Client: My target is a chalcone isomerase domain-containing protein from Gammaproteobacteria: MKYIFLILTFLSTAALSIEWADEDCGQWNAYKGKVFSLDIGTSFHGRALFKLCKSETQNFISVLTTQSSRKDEVKEIVETTTRKHINISKEEYEKIFNLYEVALQYNTLDKSSGTDGSNWCIESQRSFTYTKACFWTPSYNSEERGLKGLNDLGSYLWEFANLSKNKEMRLY

The starting design is a 70-residue minibinder: MLYKVVDRDDEYPGGQTRIIIEDIDGERSPLNIKPDGMAVLETGRLELITPMPKDRPNEEIEEYLDRSLR

The two are predicted to dock like this:
């Protein structure tokens, strides 16, 4: 009985306010919160979720990486998740924001797909407008597909977060 | 022009305006404008939620989509 009341209450409240609270970036309004997220999942070389977080005191990039490794020989596959926040200067924020603005010019009509490669989803909140778009392997024929901006953003963030120093983390 | 309005029902149930858009590949998707003035569109690779007045003319909707989504 008590849990049913709590569930109904939370569902009602969540439905009215869920869209703008972020685990890493906090509560959204026109001046702070999550600017965008870019979720890059490769078929074989790791996954990274980037978020650009704007705040009154310190802007940062949230990076959540997931990779698989085998523990001992033939035992089990273990997924390791690492979360970090990278504080960024005003200049670094402006660089990333400019890349992001160009990335949002992605071709919504791209139809490319495949079985291997990567899946990139960019999620954006600009004022009261929300967009989300997902693409197969934006690094493949990126200019021809109208995805060069998206590919440039993801490549920049991957290197900015030093993910390539781990040979099990490769961007494609 | 990437998107064209091909149908519109301003008296859709729930106080909504239901607009059907068509992309250059002929794929059709609904754009539903709720009574509170929030529109929802899922088309191709894109999910969009944005403020949109229910009385916005079709041509302005087409221009908005071209400007905002390429």
């Amino acid at each position: 009985m008590k849990y049913i009341f709590l569930i109904l209450t939370f569902l009602s409240t969540a439905a009215l306010s869920i869209e703008w609270a972020d685990e890493d970036c906090g509560q959204w309004n026109a001046y702070k919160g999550k600017v965008f997220s870019l979720d890059i999942g490769t078929s074989f070389h790791g996954r990274a979720l980037f978020k650009l977080c704007k705040s009154e005191t310190q802007n940062f990039i949230s990076v959540l990486t997931t990779q698989s490794s085998r523990k001992d020989e033939v035992k089990e596959i273990v997924e390791t998740t690492t979360r970090k926040h990278i504080n960024i200067s005003k200049e670094e924020y402006e660089k990333i924001f400019n890349l992001y603005e160009v990335a949002l010019q992605y071709n919504t009509l791209d139809k490319s797909s495949g079985t291997d490669g990567s899946n990139w989803c960019i999620e954006s909140q600009r004022s009261f407008t929300y967009t989300k778009a997902c693409f197969w392997t934006p690094s493949y024929n990126s200019e021809e597909r109208g995805l060069k901006g998206l590919n440039d953003l993801g490549s920049y963030l991957w290197e900015f977060a030093n993910l390539s120093k781990n040979k099990e983390m490769r961007l494609y | 022009m990437l998107y064209k309005v091909v149908d519109r029902d301003d008296e859709y149930p729930g106080g909504q305006t239901r607009i059907i858009i068509e992309d250059i590949d002929g794929e059709r998707s609904p754009l539903n404008i709720k009574p509170d003035g929030m529109a929802v569109l899922e088309t191709g690779r894109l999910e969009l939620i944005t403020p949109m007045p229910k009385d916005r003319p079709n041509e302005e909707i087409e221009e908005y989509l071209d400007r905002s989504l390429r």

How does it sit?

Consultant: Every structure and outcome here reflects a computed view of the interface, with nothing measured at the bench. A binder strand pairs with a target strand: the backbones of binder R45, E47 and I49 hydrogen-bond to target C134, K132 and Y130, respectively. Binder L46, T50 and P51 add side-chain contacts. At a neighboring target loop, binder Y3, D23 and I24 gather around L109, while binder D25 forms a salt bridge with K111.

Client: Binder L46 rests against target T108 and T131, and binder L69 grazes T108. What does L46->Q + L69->Y do?

Consultant: It ranks far lower, with no reliable placement on the target. Glutamine may be too polar for leucine's spot, though the two mutations aren't separated.

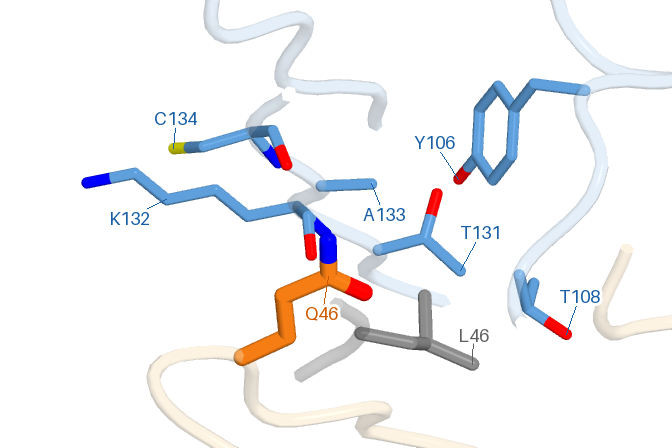
L46->Q laid onto the earlier pose near target T108 and T131, with the old side chain gray, the new one orange and target residues blue. Only one of the repeated predictions is pictured each time, with dashes for its possible hydrogen bonds; a bond that most other predictions lack is treated as absent in the text.

Client: And I24->W + E47->G? Those binder side chains lie against target L109 and Y130, respectively.

Consultant: The calculation strongly disfavors it and settles on no clear arrangement. Flexible glycine could loosen the paired strand, or tryptophan could crowd the loop.

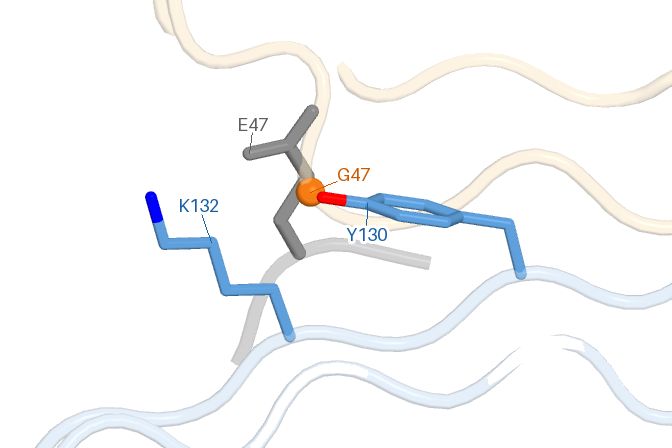
E47->G overlaid on the earlier pose, beside target Y130 and K132.

Client: What about E47->D + L69->V, changing the residues by target Y130 and T108?

Consultant: That is a much poorer predicted binder, without a dependable pose. Aspartate keeps the charge but generally suits strands badly, which may contribute alongside the valine.

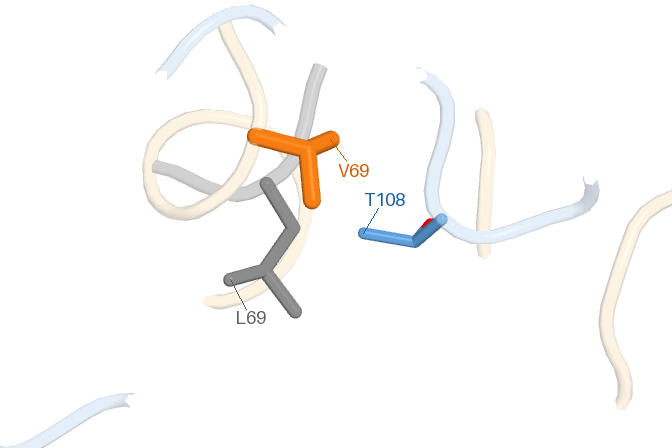
L69->V overlaid on the earlier pose, near target T108.

Client: Binder P51 sits against target F128, and binder E47 against Y130. How does E47->Y + P51->A fare?

Consultant: It ranks far below the start, and its position is uncertain. Alanine would offer F128 less surface than proline's ring, and tyrosine may be too bulky beside Y130.

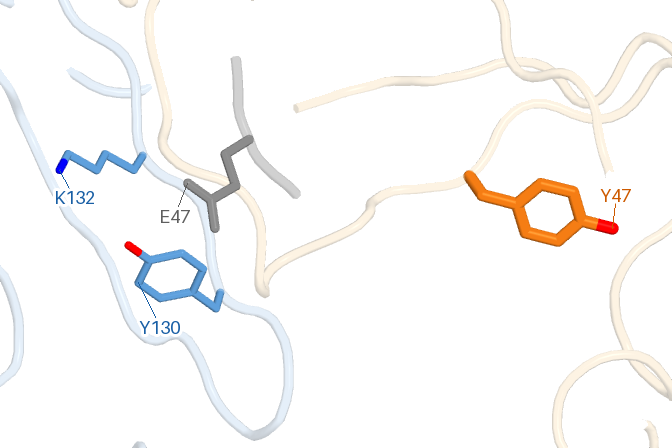
E47->Y overlaid on the earlier pose, beside target Y130 and K132.

Client: Suppose the only mutation is E47->T, where glutamate touches target Y130 and pairs with K132.

Consultant: This ranks higher and becomes the working design. Binder T47 keeps the backbone bond to K132 but gives up the Y130 contact, and binder L46 comes away from target T108. Small, beta-branched threonine favors strands, so it probably helps by steadying the pairing.

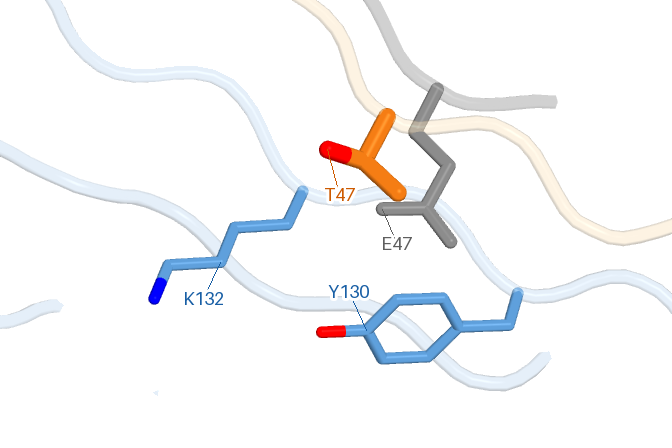
E47->T with target Y130 and K132.

Client: Binder D23 now touches target L109 and forms a salt bridge with K111, while binder I49 pairs with and leans on Y130. What of D23->I + I49->L?

Consultant: It is heavily disfavored, and no convincing complex emerges. Isoleucine cannot make that salt bridge, and leucine removes beta branching from the strand; either could matter.

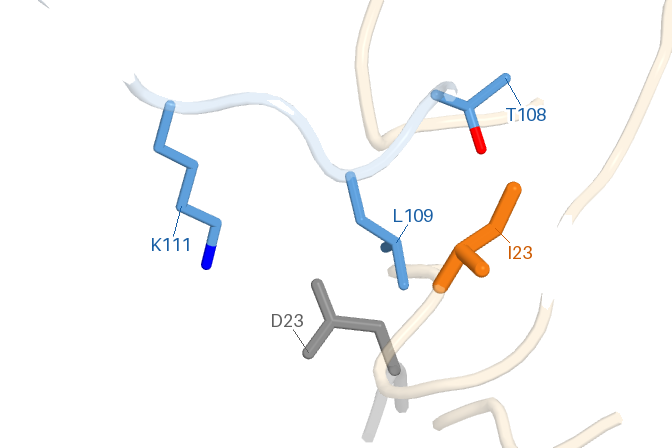
D23->I with target T108, L109 and K111.

Client: How about D25->S + I49->L? Binder D25 also pairs its charge with target K111, and I49 lies along target Y130.

Consultant: The design ranks lower. Binder L49 keeps the Y130 contacts and reaches target L16, but S25 only brushes K111, and binder D23 and R45 lose their bonds to that lysine. Weaker charge pairing is a plausible cause.

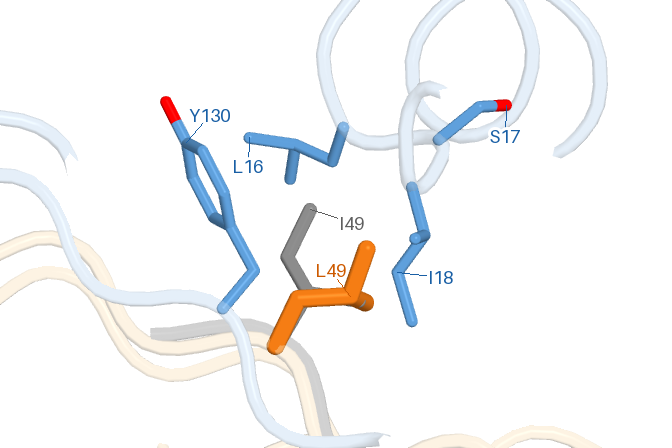
I49->L with target L16 and Y130, the old binder laid onto the new pose.

Client: Binder L48 skims target T129, Y130 and T131, and binder P51 meets F128. What happens with L48->A + P51->R?

Consultant: Predicted binding is far poorer, with no trustworthy pose. Both mutations remove compact nonpolar surface, and proline's ring may suit F128 better than a long, charged chain.

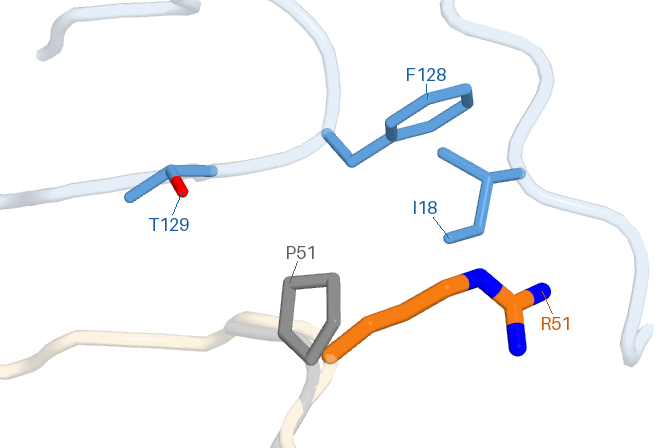
P51->R with target I18, F128 and T129.

Client: And T47->E + E63->A? Binder T47 pairs with target K132, while E63, in the binder's helix, has no lasting target contact.

Consultant: The calculation disfavors it. Glutamate regains target Y130, yet binder D25 loses its salt bridge to K111. This agrees with threonine suiting the strand better, although E63->A may contribute.

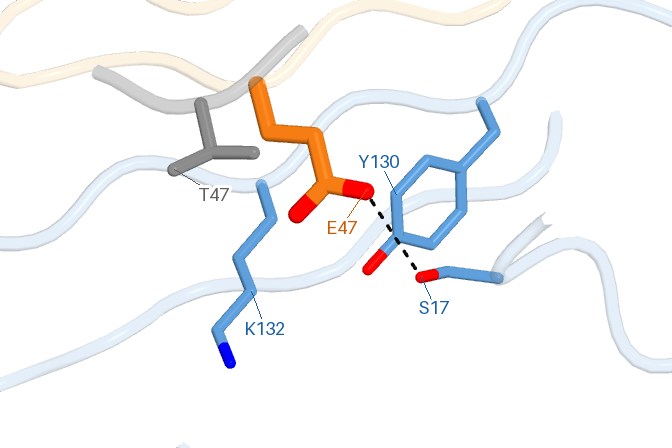
T47->E with target S17, Y130 and K132.

Client: Neither binder E22 nor R28 consistently touches the target. Does E22->Q + R28->E matter?

Consultant: It gives a better predicted binder, so both mutations join T47 in the working design. Neither new residue makes steady contact, though binder L2 now meets target L109. The contacts don't really explain the gain; an indirect effect of charge is possible.

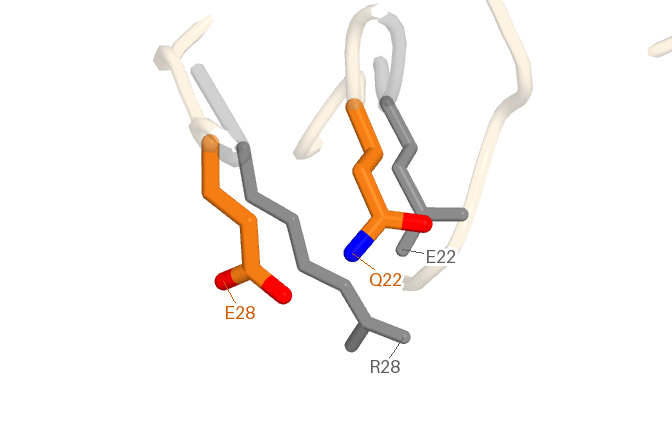
E22->Q + R28->E, with no target residue near enough to draw.

Client: Binder I24 touches target L109. Binder R45 hydrogen-bonds to the backbones of target D110, K111, S112 and C134. What about I24->E + R45->N?

Consultant: That ranks lower. Binder N45 holds D110 and C134 but loses K111 and S112, and E24 hardly reaches L109. Binder D23 and E27 also slip from L109 and K111, respectively. Asparagine is probably too short to span the loop as arginine does, though its effect isn't isolated.

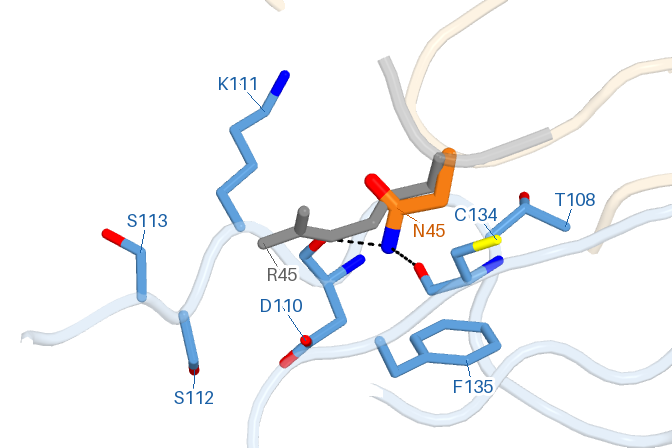
R45->N with target D110, K111, S112 and C134.

Client: Take L46->N + T47->Y, where the leucine rests on target T131 and the threonine pairs with K132.

Consultant: It falls far below the working design and cannot be placed with confidence. As with glutamine earlier, a polar amide may suit position 46 poorly, but tyrosine at 47 is also suspect.

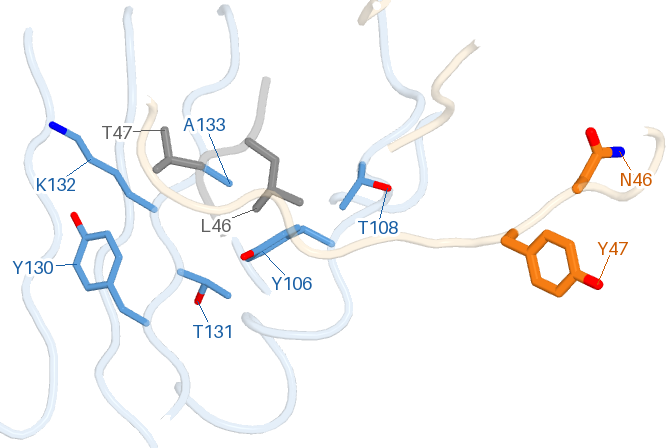
L46->N + T47->Y overlaid on the earlier pose, near target Y130, T131 and K132.

Client: What if it's R45->Q + T47->Y, changing the arginine across target D110 to S112 and the threonine opposite K132?

Consultant: The calculation strongly disfavors this too, leaving the pose unresolved. Glutamine lacks arginine's charge and reach. Each design with Y47 ranks far lower, but always with another mutation present, so the cause stays uncertain.

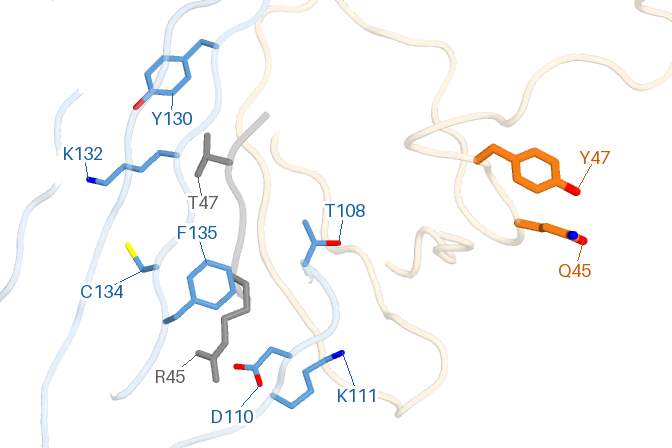
R45->Q + T47->Y overlaid on the earlier pose, near target D110, K111, Y130 and K132.

Client: Binder I24 contacts target L109, and binder L69 now lies against T108, bonding to it through its own backbone. How does I24->S + L69->Y do?

Consultant: It is favored, and both mutations enter the working design. Binder S24 only grazes L109, while Y69 settles against target T131. Binder R45 gains packing and a backbone bond with T108, and L46 reaches target Y106. Meanwhile binder L2 and Y3 leave L109, and D23 loses its salt bridge to target K111. The pair may let the binder shift toward Y106 and T108. Since Y69 is tolerated here, L46->Q looks the likelier culprit in the first design.

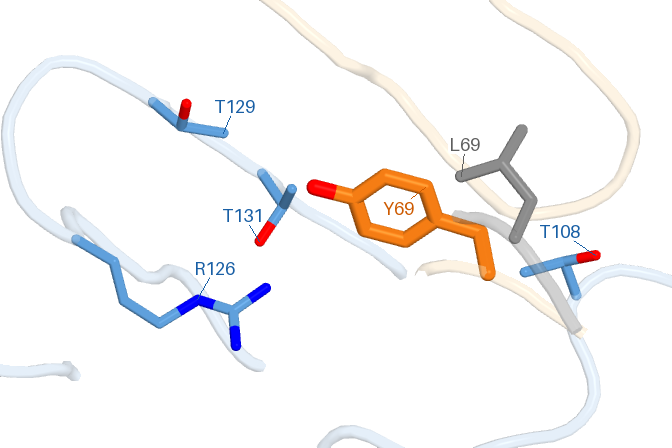
L69->Y with target T108, R126, T129 and T131.

Client: And S24->I + R56->M? Binder S24 lightly touches target L109, and binder R56 has no regular target partner.

Consultant: It is a poorer predicted binder. I24 still only brushes L109, and M56 finds no partner. Binder Y3 and D23 recover their contacts with L109 and K111, but L46 loses target Y106. A small residue at 24 may permit the better seating, though M56 clouds that reading.

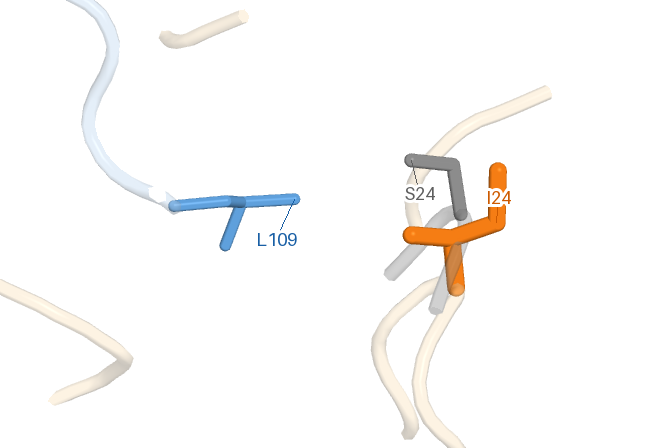
S24->I with target L109.

Client: Binder Y69 lies on target T131, while I61 in the binder's helix makes no stable target contact. What does I61->V + Y69->L give?

Consultant: A lower rank. V61 stays off the interface, and L69 just skims target Y106 and T108. The older contacts with L109 and K111 return, but binder R45 loses T108 and binder L46 loses Y106. This suggests tyrosine's larger ring supports the shifted seating, although valine could also affect the helix.

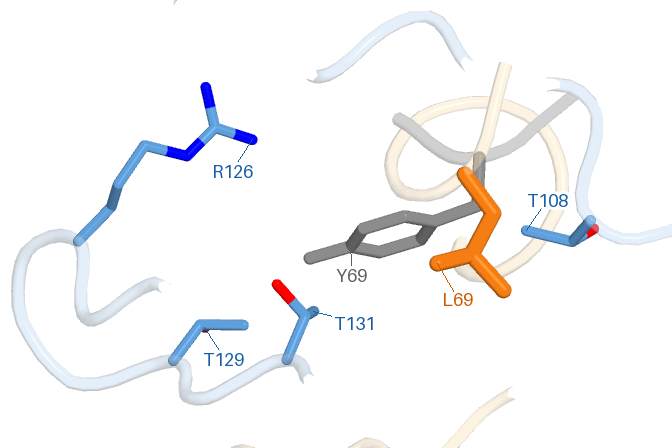
Y69->L with target T108, R126, T129 and T131.

Client: What about Y64->F alone? That binder helix residue has only a glancing contact with target T129.

Consultant: The calculation disfavors it. F64 touches T129 just as lightly, and binder L48 gains packing against target T129 and T131, so the contacts don't explain the drop. The missing hydroxyl may serve the binder's own structure or its exposure to water.

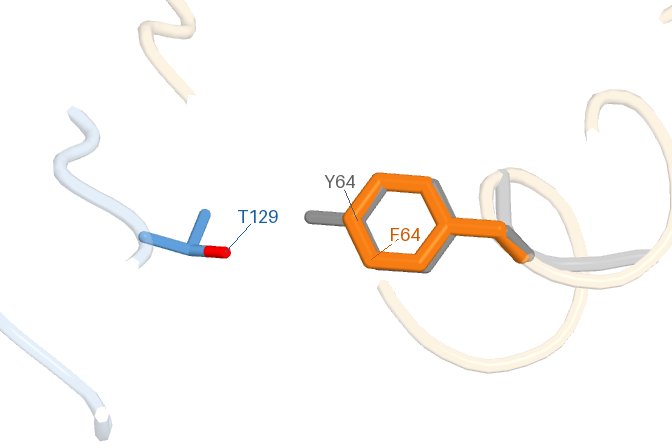
Y64->F with target T129, the old binder laid onto the new pose.

Client: Which design comes out best overall?

Consultant: The one carrying E22->Q + I24->S + R28->E + E47->T + L69->Y, which ranks far higher than the start and has a confidently predicted interface: MLYKVVDRDDEYPGGQTRIIIQDSDGEESPLNIKPDGMAVLETGRLTLITPMPKDRPNEEIEEYLDRSYR

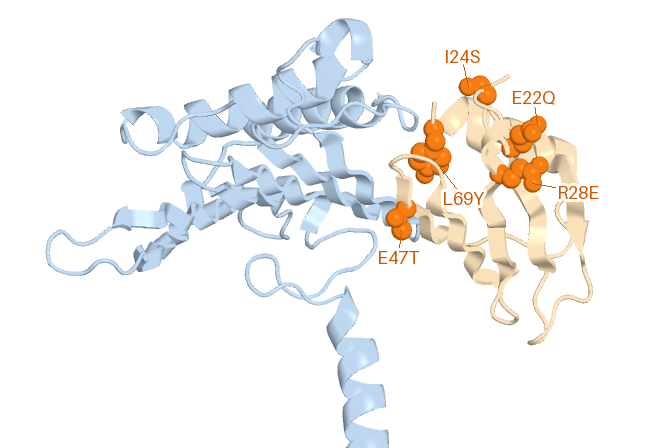
The whole final complex, with the target pale blue, the binder pale orange and side chains that differ from the start as orange spheres.

Client: So what does this target want from a binder?

Consultant: The predictions favor a binder strand paired with target Y130 and K132, with beta-branched threonine at 47 and isoleucine at 49. Beside them, binder T50 hydrogen-bonds to target T129, P51 rests on target F128, and nonpolar L46 covers target Y106, T108 and T131.

At the target loop, they favor a long, positive arginine at binder 45 to reach D110 and S112, and an acid at binder 25 for K111. Binder Y3 bonds to target T108, and binder D23 lies against L109. A small serine at 24 together with tyrosine at 69 is preferred, as are the Q22 and E28 pair and tyrosine at 64, the last three for unclear reasons.

They argue against polar amides at 46, shorter side chains at 45, glycine, aspartate or tyrosine at 47, and replacing binder P51, D23 or D25, though these warnings all come from paired mutations. Extra contact alone is a poor guide: E47->T gives up packing and ranks higher, while Y64->F adds it and ranks lower.